Fitting a helical minibinder to the strands and loops of an I36 peptidase inhibitor

This site posed an awkward chemical problem. Its strands and loops offered exposed backbone, small polar groups, scattered hydrophobic side chains and a few charges, so a helical binder had to cover the greasy patches while finding hydrogen-bond partners for the polar ones. The target was a peptidase inhibitor family I36 protein from Pseudonocardiaceae, possibly just one domain of it.

Target sequence: MAATATAVAAVALAWAPANAASAGGTTCLLLAGGGARCTADNAEAERIAAANTHVVTVWENPGYTGVGIQYFKPGGGCTAESDFSPADYGFDIPLLNGARWVSSVRKVDTGHCNWVLVGPSGGRSTEVEGDWPRLSELGDGWDNRAVRILVD

Starting binder, 69 residues: SSAAEQRERLRRLIVSLFDQGMTLDEVLVEAIRRRKEQTQGTEAEDLAFRQQLLALALQAQQEREEAQQ

Computed backbone of the complex, before any changes:
Amino acid sequence: MAATATAVAAVALAWAPANAASAGGTTCLLLAGGGARCTADNAEAERIAAANTHVVTVWENPGYTGVGIQYFKPGGGCTAESDFSPADYGFDIPLLNGARWVSSVRKVDTGHCNWVLVGPSGGRSTEVEGDWPRLSELGDGWDNRAVRILVD
Amino acid sequence: SSAAEQRERLRRLIVSLFDQGMTLDEVLVEAIRRRKEQTQGTEAEDLAFRQQLLALALQAQQEREEAQQ
């Protein structure tokens, strides 16, 4: 029973909503030259998580639910000396079912990492160091708007 | 196992759609449409599918871009 329950629990935990909050399904590592390497493979995601800093997760719905993308940065966390260079450390956010979709952002890193959203015309949100559970309340409204997220 | 087989089937679908010249956005839309034709999922199952689809499609797009450089 315990061995069988462990195997069943492992399968059940793979589909549990907690995996959407911690592992997501999409794990992306920022590349130093720009762009990202994304994976659907749990083993690769674990290797990325073990060697890099989880900086933010973007979420489909307010309150950090729905489809998510977990963004990792190489090296340790960000420093106070970091500057924002959108060309160096950004992810394009794909459409989901034909639409923009990001409605919340959770800052996972406990250090100095900030994030900025970029809109369709290239405009940027204010810099945020922290969680933002409802993007409609950020600035002039960023719900379902961002085409890219920058992390520094 | 069965989950691994389903993931691989989805990955092959994604690659075939890219081979047809679809953009990432088109691949995501088409895969969701095909799933809806095949099954009635619970809300949790539909979420899990969309999450897996997004991850696999982004991975496949990156692999194709690297192969073309």

All structures and effects on binding here were computed rather than measured, and they may be mistaken.

The binder began with helix 3 along the target's strands, helix 2 against the loop carrying target Leu95 and Asn97, and helix 1 reaching target Ala40. Each trial edited the best design so far, the incumbent, and was compared with it. Edited residues always belong to the binder.

Trial 1 combined Ala3Ser, Asp25Asn and Leu47Arg. Ala3 had no lasting target contact, Asp25 lay against target Leu95 and hydrogen-bonded to its backbone, and Leu47 covered target Gly66 and Val67. The variant ranked far lower and could not be placed reliably on the target. A charge on that nonpolar patch may have been costly, but the edits could not be separated.

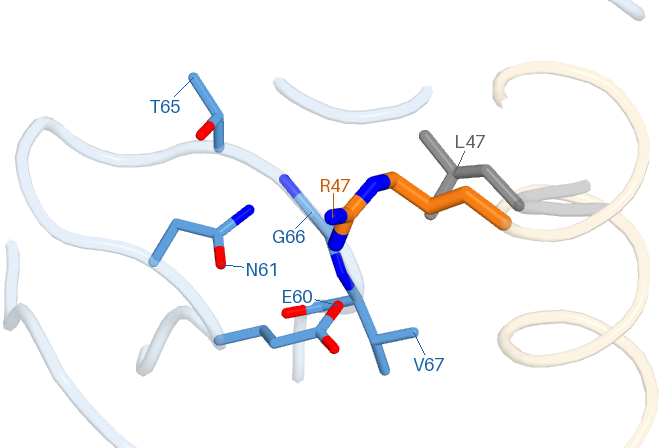
Leu47Arg overlaid on the earlier pose near target Glu60, Gly66 and Val67, with the old side chain gray, the new one orange and target residues blue. In every panel, a dashed line is a polar contact in that particular model; the text counts only contacts that most of the models share.

Trial 2 made the single edit Arg50Asn. The arginine formed a salt bridge with target Glu60 and rested on target Val67. The edit was predicted to be strongly deleterious, and no dependable pose emerged. Asparagine is short and neutral, so it probably supplied neither the charge pairing nor the reach.

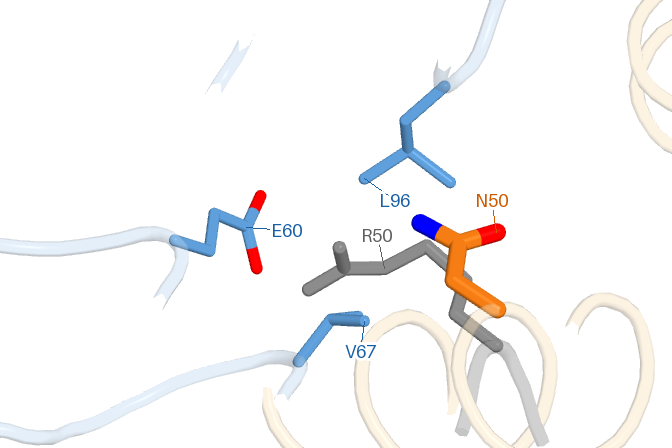
Arg50Asn with target Glu60, Val67 and Leu96.

In trial 3 the edits were Leu28Ala, Leu54Gln and Ala55Asp. Leu28 grazed target Leu95, and Leu54 sat on target Ile69. Ala55 nestled against target Thr26 and Ala40, its backbone hydrogen-bonding to Thr26. This design was predicted to bind much worse, with its placement unresolved. Burying polar groups where nonpolar ones had been could explain that.

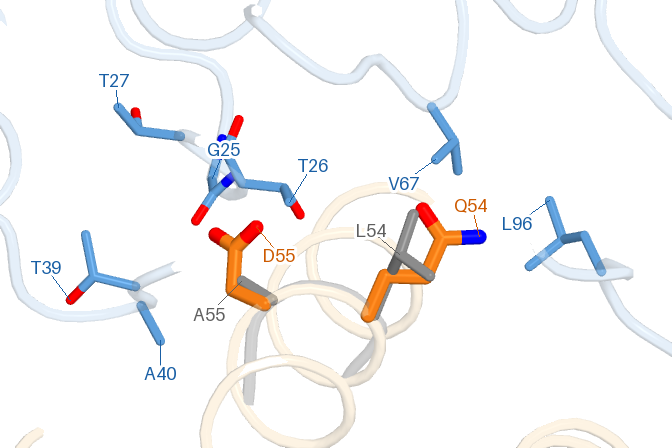
Leu54Gln and Ala55Asp overlaid on the earlier pose near target Thr26, Ala40 and Val67.

Trial 4 changed only that alanine beside target Thr26 and Ala40, with Ala55Arg. It ranked far below the incumbent and gave no trustworthy pose. The helix backbone came close to the target here, which likely left little room for a large, charged side chain.

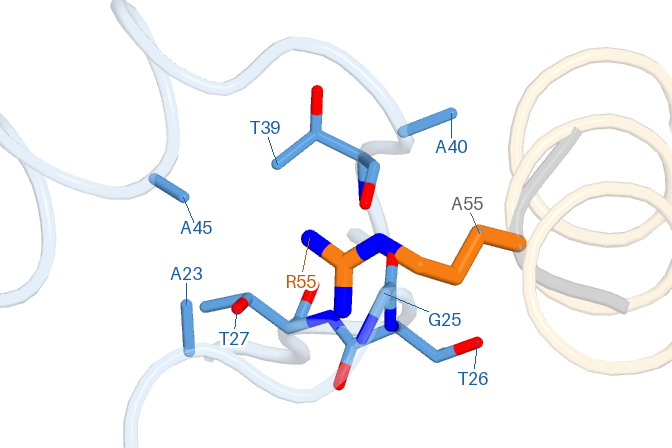
Ala55Arg overlaid on the earlier pose near target Thr26, Thr39 and Ala40.

Trial 5 brought together Leu28Val, Gln51Leu and Leu54Ala. The leucines touched target Leu95 (lightly) and Ile69, respectively. Gln51 lay over target Gly25 and Val67 and hydrogen-bonded to Thr26 and the Gly68 backbone. The set was predicted to be very harmful, and docking was uncertain. Leucine cannot make glutamine's side-chain hydrogen bonds and alanine covers less surface than leucine, so either loss might have mattered.

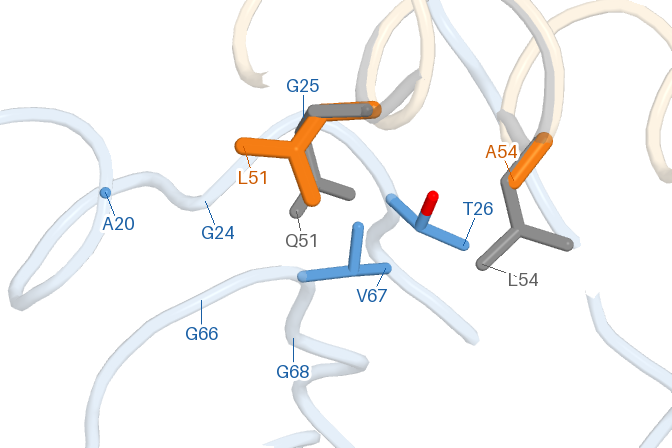
Gln51Leu and Leu54Ala overlaid on the earlier pose near target Thr26, Val67 and Gly68.

Trial 6 introduced Arg7His, Ser16Glu and Arg35Tyr. Only Arg7 had touched the target steadily, leaning on Ala40 and hydrogen-bonding to its backbone. The variant was predicted to bind better and became the incumbent, carrying all three edits forward. None of the new side chains kept a steady target contact, but the pose shifted and binder Gln59 gained a hydrogen bond to target Thr39. The benefit was presumably indirect, and no single edit could be credited.

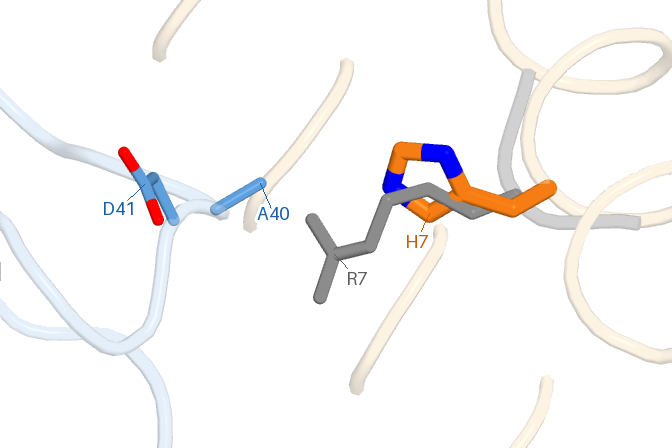
Arg7His with target Ala40 and Asp41.

Trial 7 tested Leu28Gln, at the residue that brushed target Leu95. It ranked lower, so the leucine stayed. Gln28 hydrogen-bonded to the Leu95 backbone, and in the shifted pose binder Gln6 met target Trp15, while Gln59 stopped packing against target Thr39. The new contacts apparently did not pay for the disturbance to helix 3.

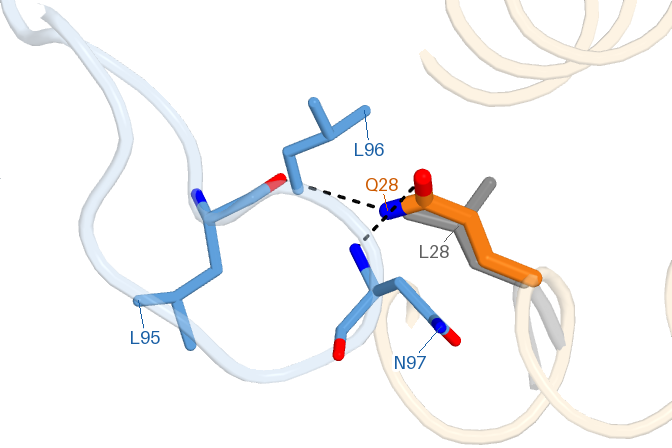
Leu28Gln near target Leu95, Leu96 and Asn97, with the old binder overlaid on the new pose.

Trial 8 applied Leu47Tyr, Gln51Met and Leu58Pro. Leu47 covered target Gly66 and Val67, Gln51 bonded to target Thr26 and Gly68, and Leu58 pressed on target Cys38. Predicted binding was much worse, with no credible pose. Proline tends to break helices and methionine lacks glutamine's amide, though neither was tested alone.

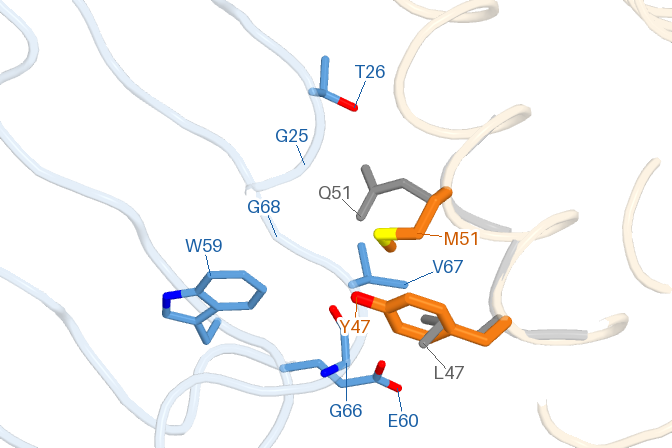
Gln51Met and Leu47Tyr overlaid on the earlier pose near target Thr26, Gly66, Val67 and Gly68.

Trial 9 swapped the leucine on target Cys38 for its isomer, Leu58Ile. This was predicted to be highly deleterious. Ile58 touched both Cys38 and target Pro94, and the pose moved. Binder Leu24 settled on Pro94, Asp25 regained its bond to the Leu95 backbone, and the Ala55 backbone bonded to Thr26 again, but Gln59 lost its hydrogen bond to Thr39. Isoleucine branches next to the backbone, which may have pushed helix 3 out of its favored position.

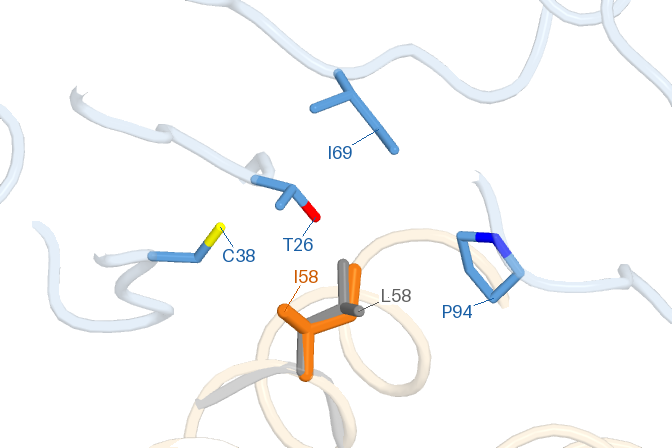
Leu58Ile near target Cys38, Ile69 and Pro94, with the old binder overlaid on the new pose.

Trial 10 grouped Leu28Phe, Gln51Asn and Leu56Ile. The old residues had respectively grazed target Leu95, bridged target Thr26 and Gly68, and rested on target Ala40. The design ranked far lower. In a shifted pose Phe28 reached target Leu96 and Asn97, while Asn51 kept Val67 and the Gly68 bond but lost Gly25 and Thr26. Ile56 had no steady contact, binder Ile32 left Asn97, and the Gln59 bond to Thr39 disappeared. Together these losses probably outweighed the added aromatic packing.

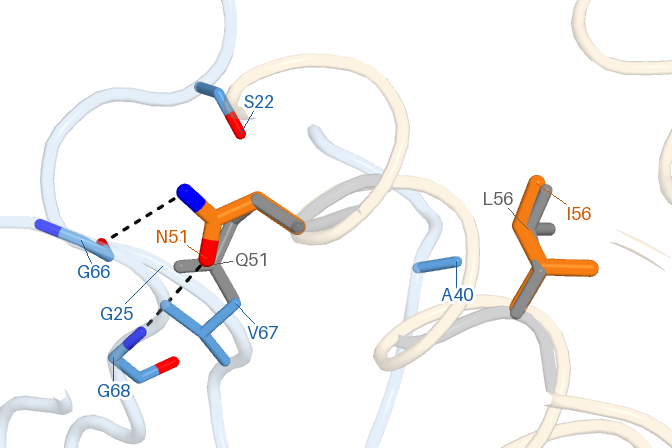
Gln51Asn and Leu56Ile near target Gly25, Ala40, Val67 and Gly68, with the old binder overlaid on the new pose.

Trial 11 was Ile32Thr, at a residue lying against target Asn97. The edit was predicted to be neutral, and the incumbent was kept. Threonine only skimmed Asn97, suggesting that close packing there contributed little.

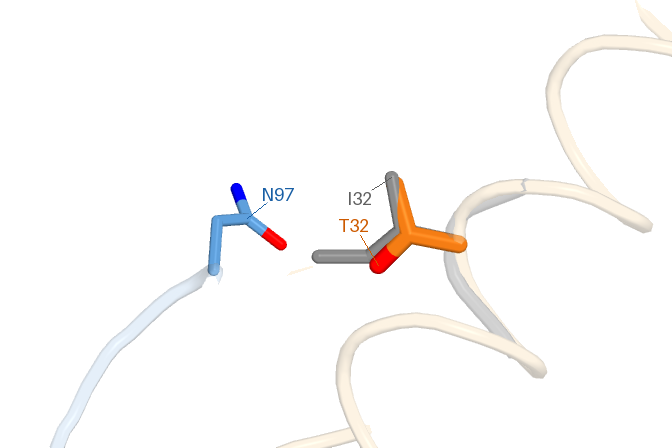
Ile32Thr beside target Asn97, with the old binder overlaid on the new pose.

Trial 12 replaced three leucines through Leu24Ile, Leu47Ile and Leu58Glu. Leu24 just reached target Pro94, Leu47 covered target Gly66 and Val67, and Leu58 sat on target Cys38. The variant was predicted to bind far worse and found no reliable placement. A carboxylate against nonpolar Cys38 was a plausible cause, though the isoleucines may have contributed.

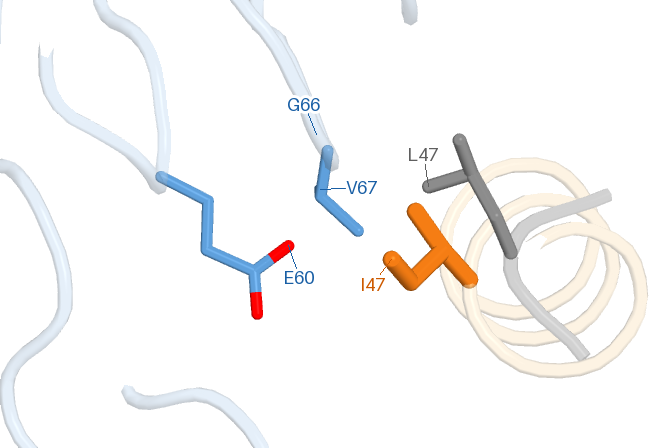
Leu47Ile overlaid on the earlier pose near target Glu60, Gly66 and Val67.

Trial 13 made Phe18Leu in helix 1, where the phenylalanine had no persistent target contact. The prediction was that this would be very harmful. Leucine made no steady contact either, yet binder Gln59 lost its hydrogen bond to target Thr39. The local contacts did not explain the result; perhaps the ring supported the binder's own fold.

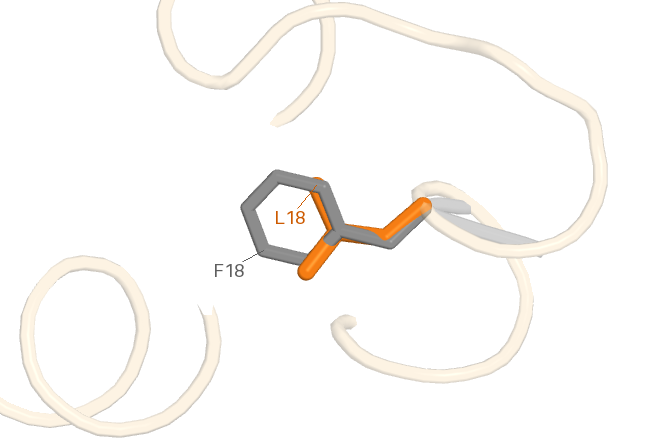
Phe18Leu, with the old binder overlaid on the new pose and no target residue near enough to draw.

Trial 14 combined Ile32Tyr, Gln51His and Ala55Gln. Ile32 touched target Asn97, Gln51 linked target Thr26 and Gly68, and Ala55 fitted against Thr26 and Ala40. It ranked much lower, without a convincing pose. Crowding at position 55 would agree with the arginine result, but the other edits could share the blame.

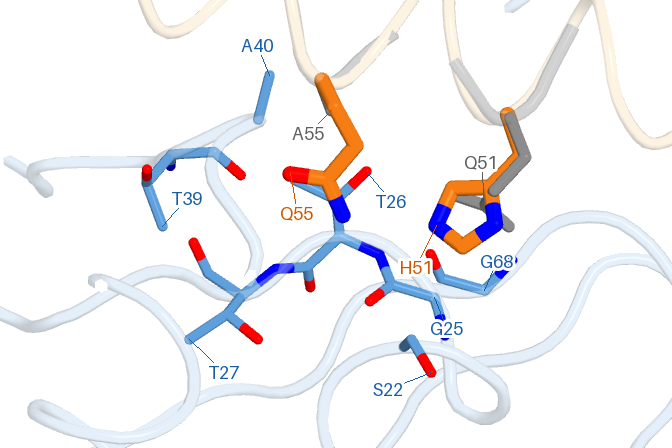
Gln51His and Ala55Gln overlaid on the earlier pose near target Thr26, Ala40 and Gly68.

Trial 15 shortened a side chain that lay against target Arg37, with Gln62Asn. The edit was predicted to be beneficial, and this design became the incumbent. Asn62 kept the Arg37 contact and hydrogen-bonded to the backbone of target Ala36 and Cys38, while binder Gln59 now also packed against target Ala40. Removing a methylene seemingly put the amide at the right distance to pair with the strand.

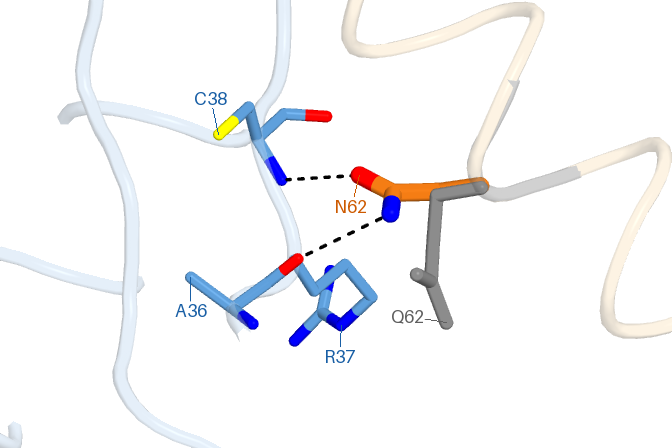
Gln62Asn near target Ala36, Arg37 and Cys38, with the old binder overlaid on the new pose.

Trial 16 tried Leu47His at the leucine over target Gly66 and Val67. It ranked far lower and was dropped. Histidine made only glancing contact with those residues and target Glu60, and the pose shifted, although the Ala55 backbone bond to Thr26 returned. A flat, polar ring probably fitted this patch less well than leucine.

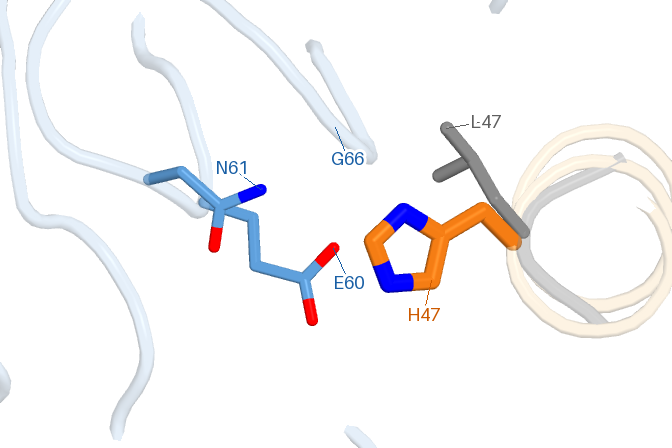
Leu47His near target Glu60, Asn61 and Gly66, with the old binder overlaid on the new pose.

The best design overall came from trial 15 and carried Arg7His, Ser16Glu, Arg35Tyr and Gln62Asn. It ranked far higher than the start, with a confidently predicted interface.

Final binder: SSAAEQHERLRRLIVELFDQGMTLDEVLVEAIRRYKEQTQGTEAEDLAFRQQLLALALQAQNEREEAQQ

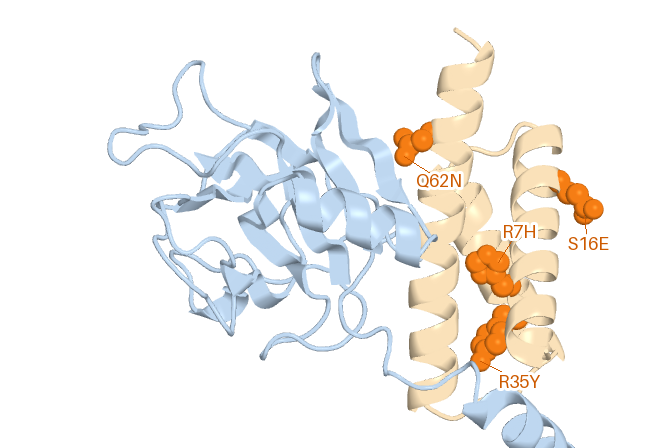
The whole final complex, with the target pale blue, the binder pale orange and the side chains that differ from the start as orange spheres.

For this target, the predictions favored an interface carried by helix 3. Single edits supported leucine at binder position 47 over target Gly66 and Val67, a long positive side chain at 50 for target Glu60, a small residue at 55, and leucine at 58 against target Cys38. At 62 they favored a short amide able to bond to the target backbone. Gln51 and Leu54 also looked worth keeping, although they were only changed in combinations. The bond from Gln59 to target Thr39 appeared with one improvement and vanished in several lower-ranked designs, but was never tested directly.

The predictions tolerated threonine at binder position 32 but disfavored bulk or charge at 55, isoleucine at 58, glutamine at 28 and leucine in place of Phe18. They also argued against chasing extra contacts when these came at the expense of the way helix 3 sat on the target.